# Editing an antibody Fv against GroES: a walk through the candidates

Our target is GroES, the bacterial co-chaperonin that caps the GroEL folding chamber. The binder is an antibody Fv, with its heavy chain marked H: and its light chain L:, and each chain is numbered straight through from its first residue. Nothing here was measured at the bench: the structures and the rankings are both computed, so whether any of these designs really binds is unknown.

Target sequence: MAAVSLSVSTVKPLGDRVFVKISESEEKTAGGILLPDTAKEKPQVGEVVQVGPGKSNDDGSRQAPEVGIGDKVLYSKYAGTDIKLGSDEYVLLSEKDILAVVG

Starting design: VH: EVKLQESGPSLVKPSQTLSLTCSVTGDSISNSGWSWIRQFPGNRLEYMGFVVSEELKYYNPSLKSRISITRDTSKNQYYLDLNSVTTEDTAVYYCANLALRYWGQGTTVTVSS VL: DIELTQSPATLSVTPGNSVSISCRASQSITDSGLERERFWYQQKSHESPRLLIKYTTKLMSGIPSRFSGSGSGTDFTLSINSVETEDLAVYFCQQRHDYDSTFGGGTKLEIK

In the starting model, the heavy chain covers the target's strands around K21, E47, V49 and D88. H:N31 and H:S32 reach polar groups there, the backbone of H:G33 hydrogen-bonds to E47, and H:V52 and H:L56 rest on V49. H:L98 sits against I69 and G70. The light chain takes the neighboring loops: L:R36 meets P65 and E66, L:Y55 holds G68 and D71, and L:D98 pairs with K12. This design is our first template. Each candidate edits the current template, and replaces it only if it ranks better.

## Candidate 1: N to K at position H:31

The edit falls in the first heavy-chain loop, CDR-H1, and the candidate ranks worse than the template. In the template, the side chain of H:N31 hydrogen-bonds to the target's S23 and to the backbone of E24, while its own backbone bonds to K72. The lysine keeps only slight contact with S23 and E47. A likely reason is charge, since the new lysine joins a neighborhood that already holds the target's K21 and K72. The template stays as it was.

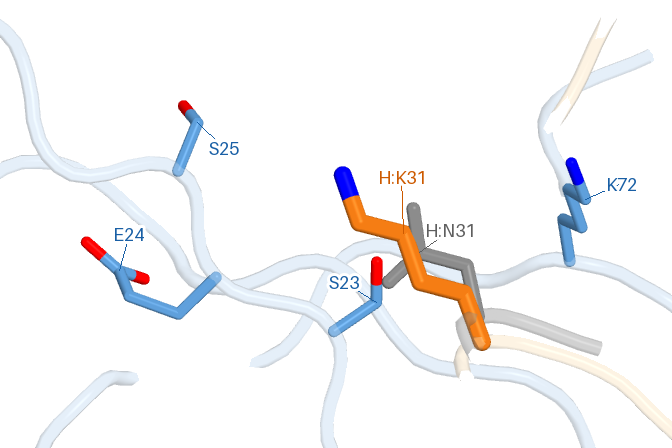
H: N to K at position 31, with the old side chain in gray, the new one in orange and the target's S23, E24, S25 and K72 in blue. The close-ups each come from a single predicted structure, whose polar contacts are dashed; the discussion ignores those that don't recur across predictions.

## Candidate 2: G to P at position H:33

Still in CDR-H1, this edit is strongly disfavored by the calculation. H:G33 has no side chain to offer, but its backbone hydrogen-bonds to the target's E47. With proline, the model finds no placement it can trust, so there are no new contacts to read. Proline stiffens the backbone and removes its N–H, which may be poorly tolerated where the backbone itself does the work. The template is unchanged.

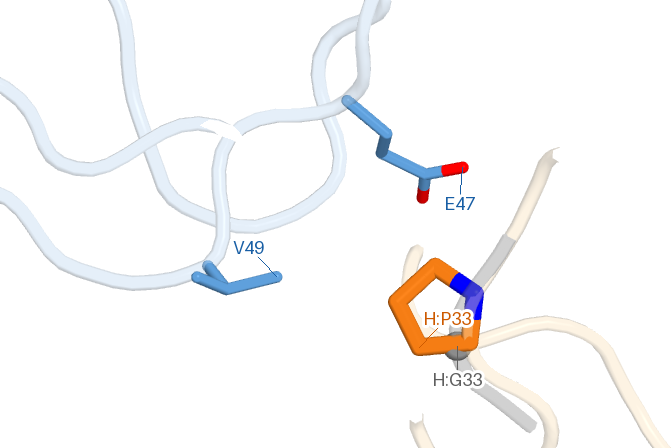
H: G to P at position 33, shown with the target's E47 and V49.

## Candidate 3: D to I at position H:27 and N to K at position H:31

Both edits are in CDR-H1, and together they rank far worse than the template. H:D27 lies only loosely against the target's K72, and H:N31 makes the polar contacts we have already met. Neither replacement gets a reliable position. The lysine alone ranks worse against this same template, but less severely, so the isoleucine probably adds harm, perhaps because it removes a negative charge near K72. The template holds.

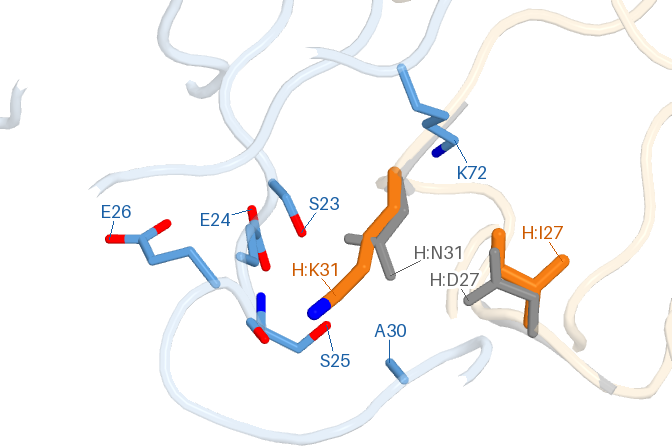
H: N to K at position 31 and D to I at position 27, laid onto the earlier design's pose, with the target's S23, E24, S25, E26, A30 and K72.

## Candidate 4: V to F at position H:52 and D to P at position L:100

One edit is in CDR-H2, the other in CDR-L3, and the pair ranks far below the template. H:V52 rests on the target's K21 and V49, whereas L:D100 has no steady contact with the target. The model cannot place either new residue with confidence. The contacts do not explain the size of the drop or say which edit causes it. We keep the template.

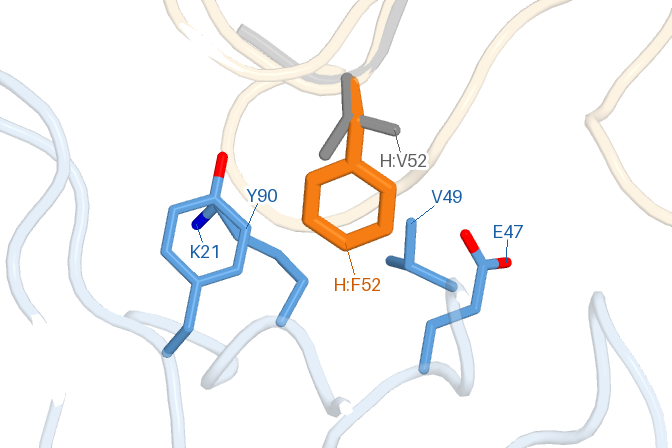
H: V to F at position 52, laid onto the earlier design's pose, with the target's K21, E47, V49 and Y90.

## Candidate 5: A to Y at position H:99 and Y to W at position L:55

Here CDR-H3 and CDR-L2 change together, and the calculation strongly disfavors the result. H:A99 is a small residue against the target's G70. L:Y55 does more: its side chain hydrogen-bonds to D71 and to the backbone of G68, and its ring lies against both residues. Neither replacement is placed reliably. Tryptophan lacks tyrosine's hydroxyl, which may matter at L:55, but the blame cannot be divided. The template stays.

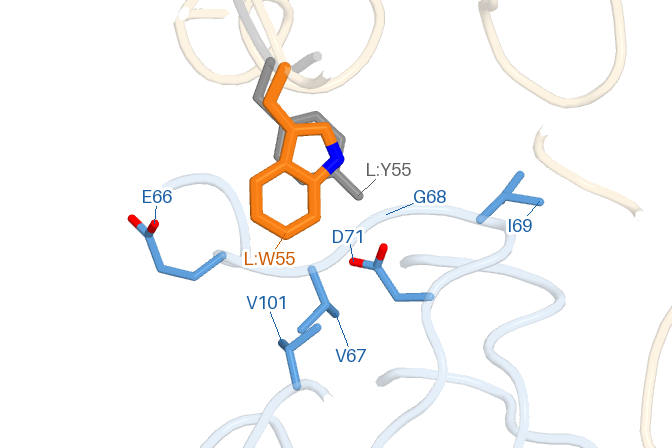
L: Y to W at position 55, shown with the target's E66, V67, G68, I69, D71 and V101.

## Candidate 6: G to E at position H:33

We return to the CDR-H1 glycine, and this candidate ranks far worse than the template. The contact at stake is again the backbone hydrogen bond from H:G33 to the target's E47. The glutamate has no dependable predicted position. It would bring a negative charge close to one the target already has, and that repulsion is a plausible reason. The template does not move.

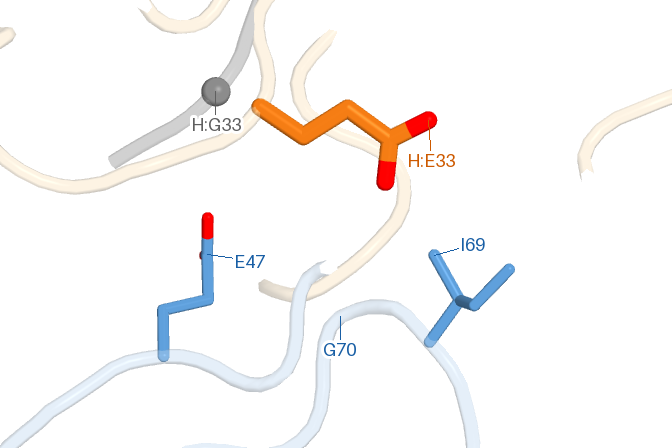
H: G to E at position 33, laid onto the earlier design's pose, with the target's E47, I69 and G70.

## Candidate 7: S to Q at position H:32 and L to A at position H:98

This pair spans CDR-H1 and CDR-H3, and it falls far below the template. H:S32 hydrogen-bonds to the target's E47 and K72, while H:L98 covers E47, I69 and G70. After the edits, the model commits to no position for either residue. Alanine offers much less nonpolar surface than leucine, which may contribute, but the candidate does not separate the two changes. The same template goes forward.

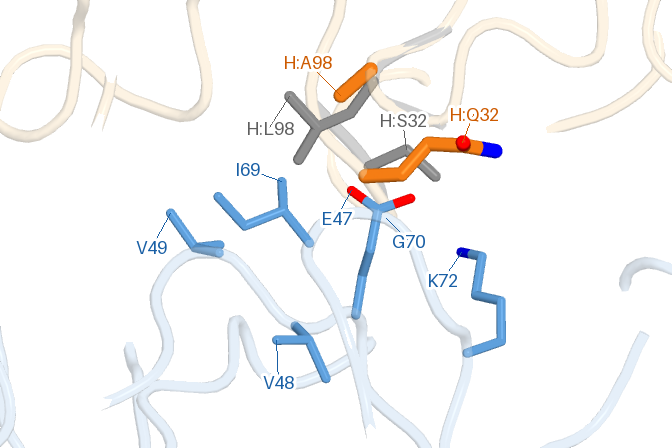
H: L to A at position 98 and S to Q at position 32, laid onto the earlier design's pose, with the target's E47, V48, V49, I69, G70 and K72.

## Candidate 8: S to P at position L:32 and E to Y at position L:37

Both edits are in CDR-L1, and the candidate ranks better than the template. L:S32 has only marginal contact with the target's R62 and A64, and the proline has none that lasts. L:E37 touches nothing steadily, but the tyrosine lies against V51, A64 and G68, and its side chain hydrogen-bonds to the backbone of P65 and V67. Nearby, L:D31 and L:L34 now meet P53, and L:R36 meets A64, while L:Y55 loses its packing on D71. Tyrosine's mix of ring and hydroxyl plausibly suits this site, though the proline may share the credit. Both edits carry forward in a new template.

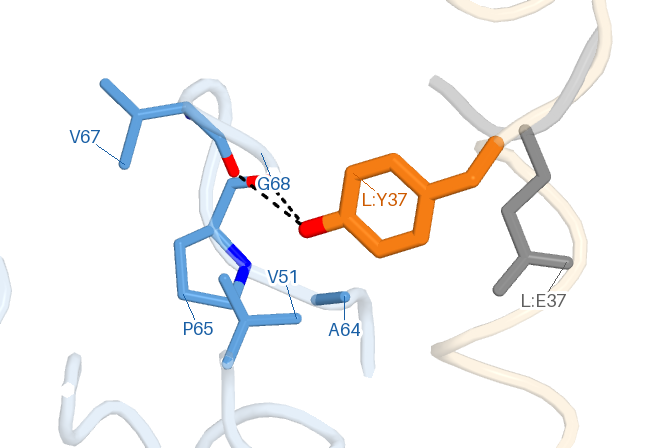
L: E to Y at position 37, shown with the target's V51, A64, P65, V67 and G68.

## Candidate 9: D to N at position L:98

This CDR-L3 edit leaves the ranking about level with the new template. In that template, L:D98 makes only light contact with the target's K12 and Q50, and the asparagine makes no steady contact at all. L:Y99, next door, also loses its contact with V49. A near-tie is reasonable if the aspartate was contributing little in this pose. The aspartate stays in the template.

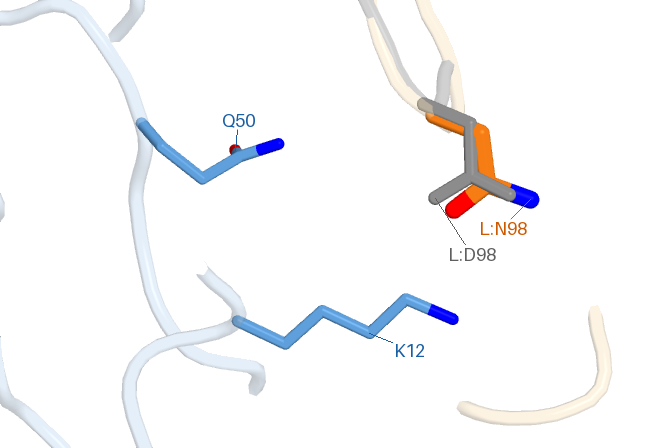
L: D to N at position 98, shown with the target's K12 and Q50.

## Candidate 10: Y to H at position L:37

The calculation strongly disfavors this change in CDR-L1. L:Y37 rests on V51, A64 and G68 of the target and hydrogen-bonds to the backbone of P65 and V67. The histidine cannot be positioned with any certainty. It is aromatic too, but its ring is smaller and more polar and has no hydroxyl, so it may be a poor stand-in. The tyrosine remains.

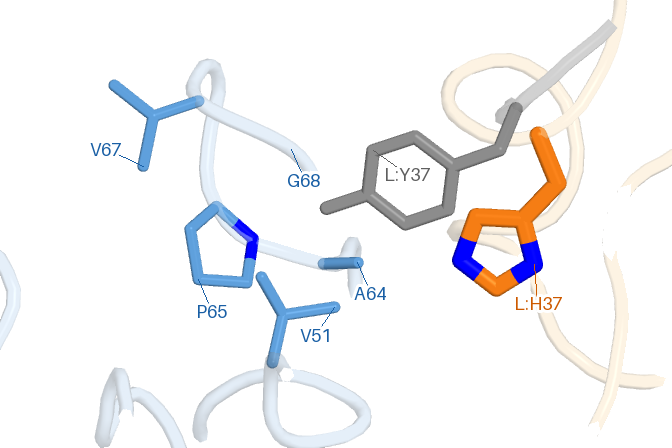
L: Y to H at position 37, laid onto the earlier design's pose, with the target's V51, A64, P65, V67 and G68.

## Candidate 11: V to S at position H:52 and Y to E at position L:37

With one edit in CDR-H2 and one in CDR-L1, this candidate ranks far worse than the template. H:V52 lies against the target's K21, V49 and Y90, and L:Y37 makes the contacts just described. Neither new residue gets a trustworthy position. Each edit trades nonpolar surface for a polar or charged group, which may weaken the packing, but we cannot apportion the loss. The template is kept.

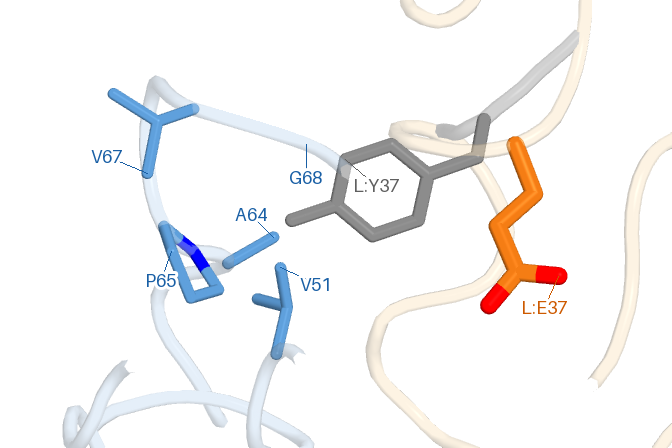
L: Y to E at position 37, shown with the target's V51, A64, P65, V67 and G68.

## Candidate 12: Y to R at position L:37 and Y to E at position L:99

Two light-chain tyrosines, in CDR-L1 and CDR-L3, are replaced at once, and the ranking drops far below the template. Besides the L:Y37 contacts, the template has L:Y99 lying on the target's V8, S9, V49 and Q50, with side-chain hydrogen bonds to the backbone of V8 and V11. The model settles on no position for the arginine or the glutamate. Both edits swap an aromatic ring for a charged chain, a likely handicap against largely nonpolar surroundings, though their shares stay unknown. Both tyrosines stay.

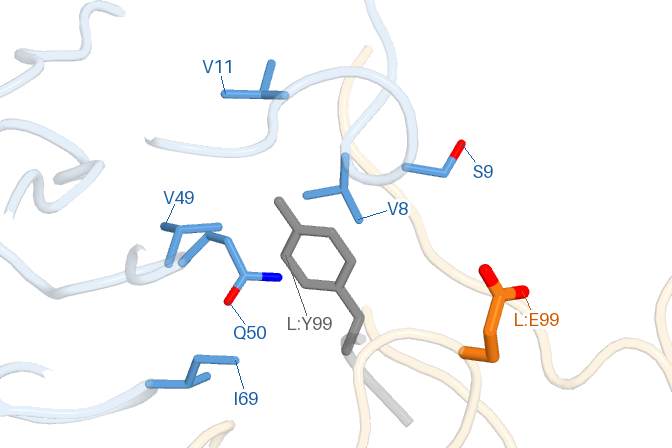
L: Y to E at position 99, laid onto the earlier design's pose, with the target's V8, S9, V11, V49, Q50 and I69.

## Candidate 13: S to D at position H:30 and R to D at position L:96

The edits are in CDR-H1 and CDR-L3, and the pair ranks far worse than the template. The backbone of H:S30 hydrogen-bonds to the target's K21, and L:R96 lies along I69. Neither aspartate is placed with confidence. The contacts give no clear reason for so large a drop, since an acid near K21 might even look attractive on paper. The template stands.

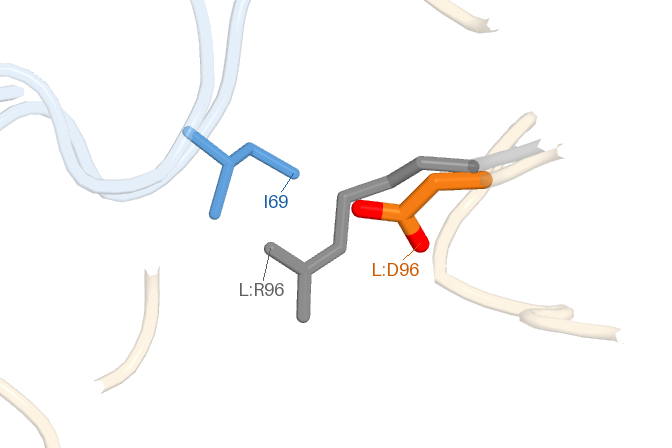
L: R to D at position 96, laid onto the earlier design's pose, with the target's I69.

## Candidate 14: V to Y at position H:52

This single CDR-H2 edit is favored by the calculation over the template. H:V52 covers the target's K21, V49 and Y90. The tyrosine keeps K21 and V49, gives up Y90, and adds E47, both by packing and through a hydrogen bond. Around it, H:D27 forms a salt bridge with K72, H:S53 hydrogen-bonds to D88, and H:E55 hydrogen-bonds to the backbone of S87. In exchange, H:S30 loses its backbone bond to K21 and H:N31 its bond to the backbone of E24. Tyrosine can both pack and hydrogen-bond, which probably helps beside E47. The edit joins L:P32 and L:Y37 in the new template.

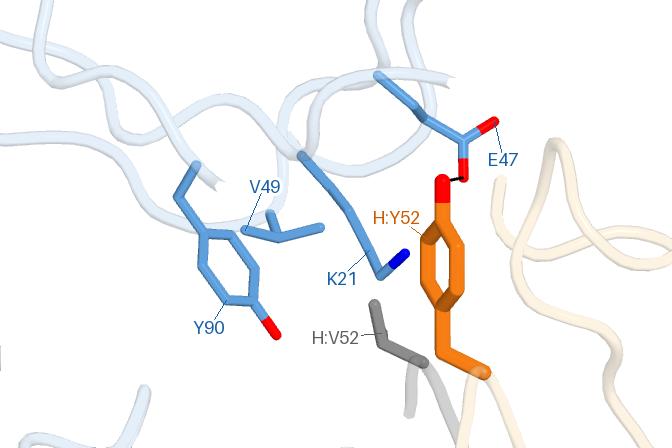
H: V to Y at position 52, shown with the target's K21, E47, V49 and Y90.

## Candidate 15: D to N at position L:98

The same CDR-L3 edit, now on the new template, again makes no real difference to the ranking. This time L:D98 forms a salt bridge with the target's K12, and the asparagine gives that up for a glancing contact with I69. The near-tie suggests that this salt bridge adds little to the prediction. The aspartate stays.

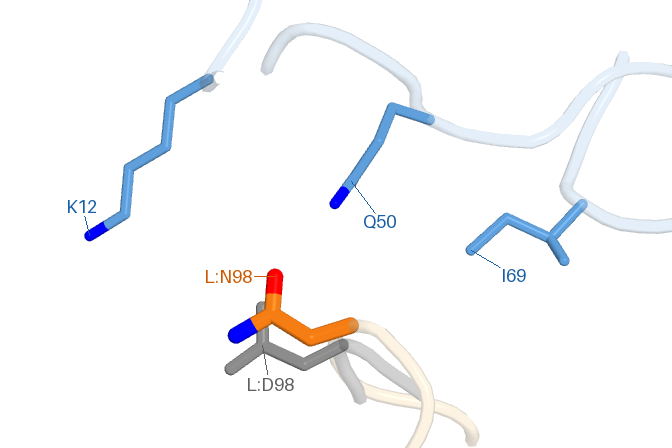
L: D to N at position 98, shown with the target's K12, Q50 and I69.

## Candidate 16: L to T at position H:98 and K to Q at position L:58

CDR-H3 and CDR-L2 are edited together, and the candidate ranks worse than the template. H:L98 rests on the target's I69 and G70, and the threonine only grazes I69. L:K58 has a faint contact with E66, which the glutamine loses. Elsewhere, the H:D27 salt bridge with K72 and the H:E55 bond to S87 disappear, while H:S30 regains its backbone bond to K21. Threonine's smaller nonpolar surface is a reasonable suspect, but the edits were not tested apart. The template stays.

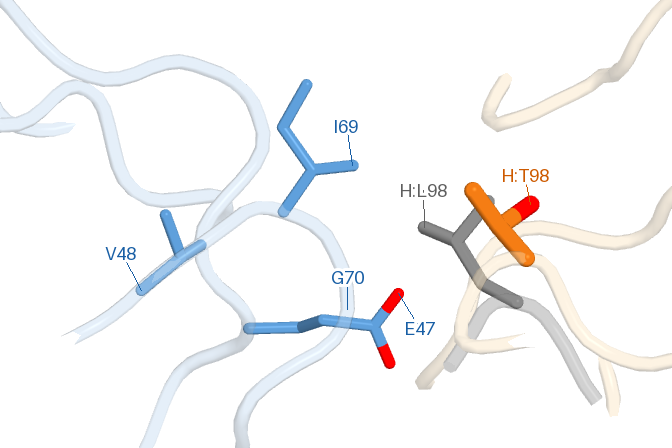
H: L to T at position 98, shown with the target's E47, V48, I69 and G70.

## Candidate 17: S to N at position H:32

This CDR-H1 edit ranks far below the template. The side chain of H:S32 hydrogen-bonds to the target's E47, and the model has no reliable position for the asparagine. Since asparagine can also hydrogen-bond, polarity alone does not explain the drop; its larger size may be the trouble. The serine remains.

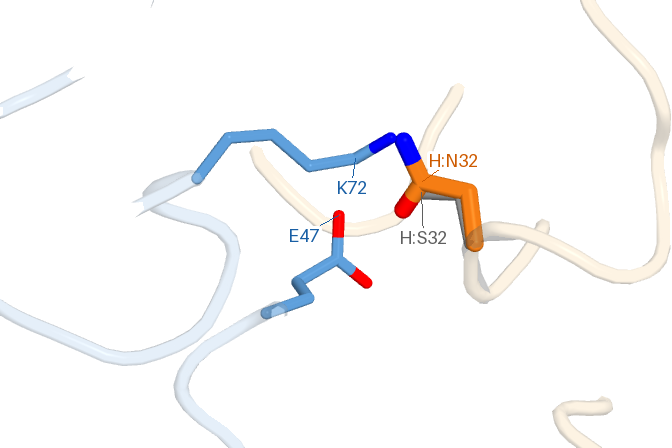
H: S to N at position 32, laid onto the earlier design's pose, with the target's E47 and K72.

## Candidate 18: Y to I at position L:37

In CDR-L1, isoleucine ranks worse than the template's tyrosine. L:Y37 lies on V51, A64, V67 and G68 of the target and hydrogen-bonds to the backbone of P65 and V67, but the isoleucine keeps no steady contact. L:G33 also loses its backbone-to-backbone bond with A64, and L:R36 shifts its hydrogen bond from the backbone of A64 to that of P65. Isoleucine is nonpolar but has neither ring nor hydroxyl, so it probably cannot replace what tyrosine does here. The template is unchanged.

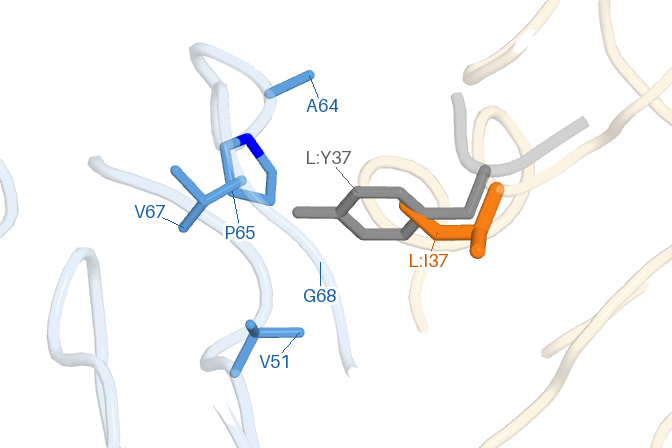
L: Y to I at position 37, shown with the target's V51, A64, P65, V67 and G68.

## Where the design ends up

The overall best is the template from candidate 14. It differs from the start by S to P at position L:32, E to Y at position L:37 and V to Y at position H:52. It is predicted to rank better than the start, and its modelled interface carries moderate confidence.

Final design: VH: EVKLQESGPSLVKPSQTLSLTCSVTGDSISNSGWSWIRQFPGNRLEYMGFVYSEELKYYNPSLKSRISITRDTSKNQYYLDLNSVTTEDTAVYYCANLALRYWGQGTTVTVSS VL: DIELTQSPATLSVTPGNSVSISCRASQSITDPGLERYRFWYQQKSHESPRLLIKYTTKLMSGIPSRFSGSGSGTDFTLSINSVETEDLAVYFCQQRHDYDSTFGGGTKLEIK

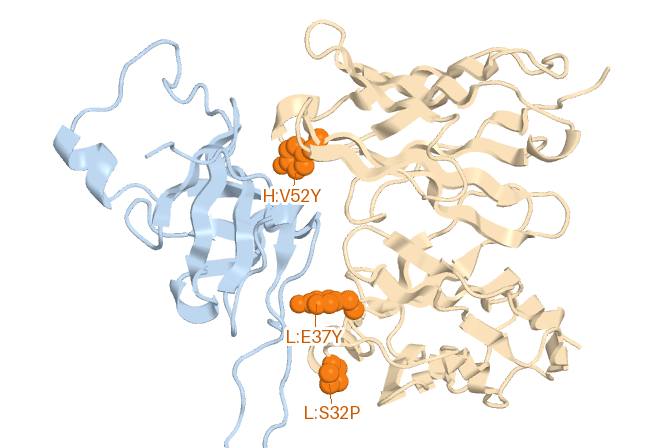
The whole final complex, with the target in pale blue, the binder in pale orange and the side chains that differ from the start as orange spheres.

## What this target wants from a binder

The predictions favor tyrosine at L:37, where a ring can cover V51, A64 and G68 while the hydroxyl reaches nearby backbone. Histidine and isoleucine each rank worse there on their own; glutamate and arginine also fail, but only alongside other edits. At H:52, tyrosine beats valine in a clean comparison, making use of K21, E47 and V49. Phenylalanine and serine were tried there only in failing pairs, so their verdicts are less certain.

Near E47, the predictions favor keeping H:33 as glycine, since both proline and glutamate fare far worse, and H:32 as a small serine. At H:31, asparagine is preferred to lysine, in keeping with the positive charge of K21 and K72 nearby. A leucine at H:98 looks right for I69 and G70, and tyrosines at L:55 and L:99 look worth keeping, though the evidence at all three comes from paired edits. L:98 is more forgiving, with aspartate and asparagine ranking about the same.

In short, the predictions favor tyrosines that can both pack and hydrogen-bond, small residues beside E47, and a nonpolar side chain over I69. They advise against extra positive charge near K21 and K72, or negative charge pressed up to E47.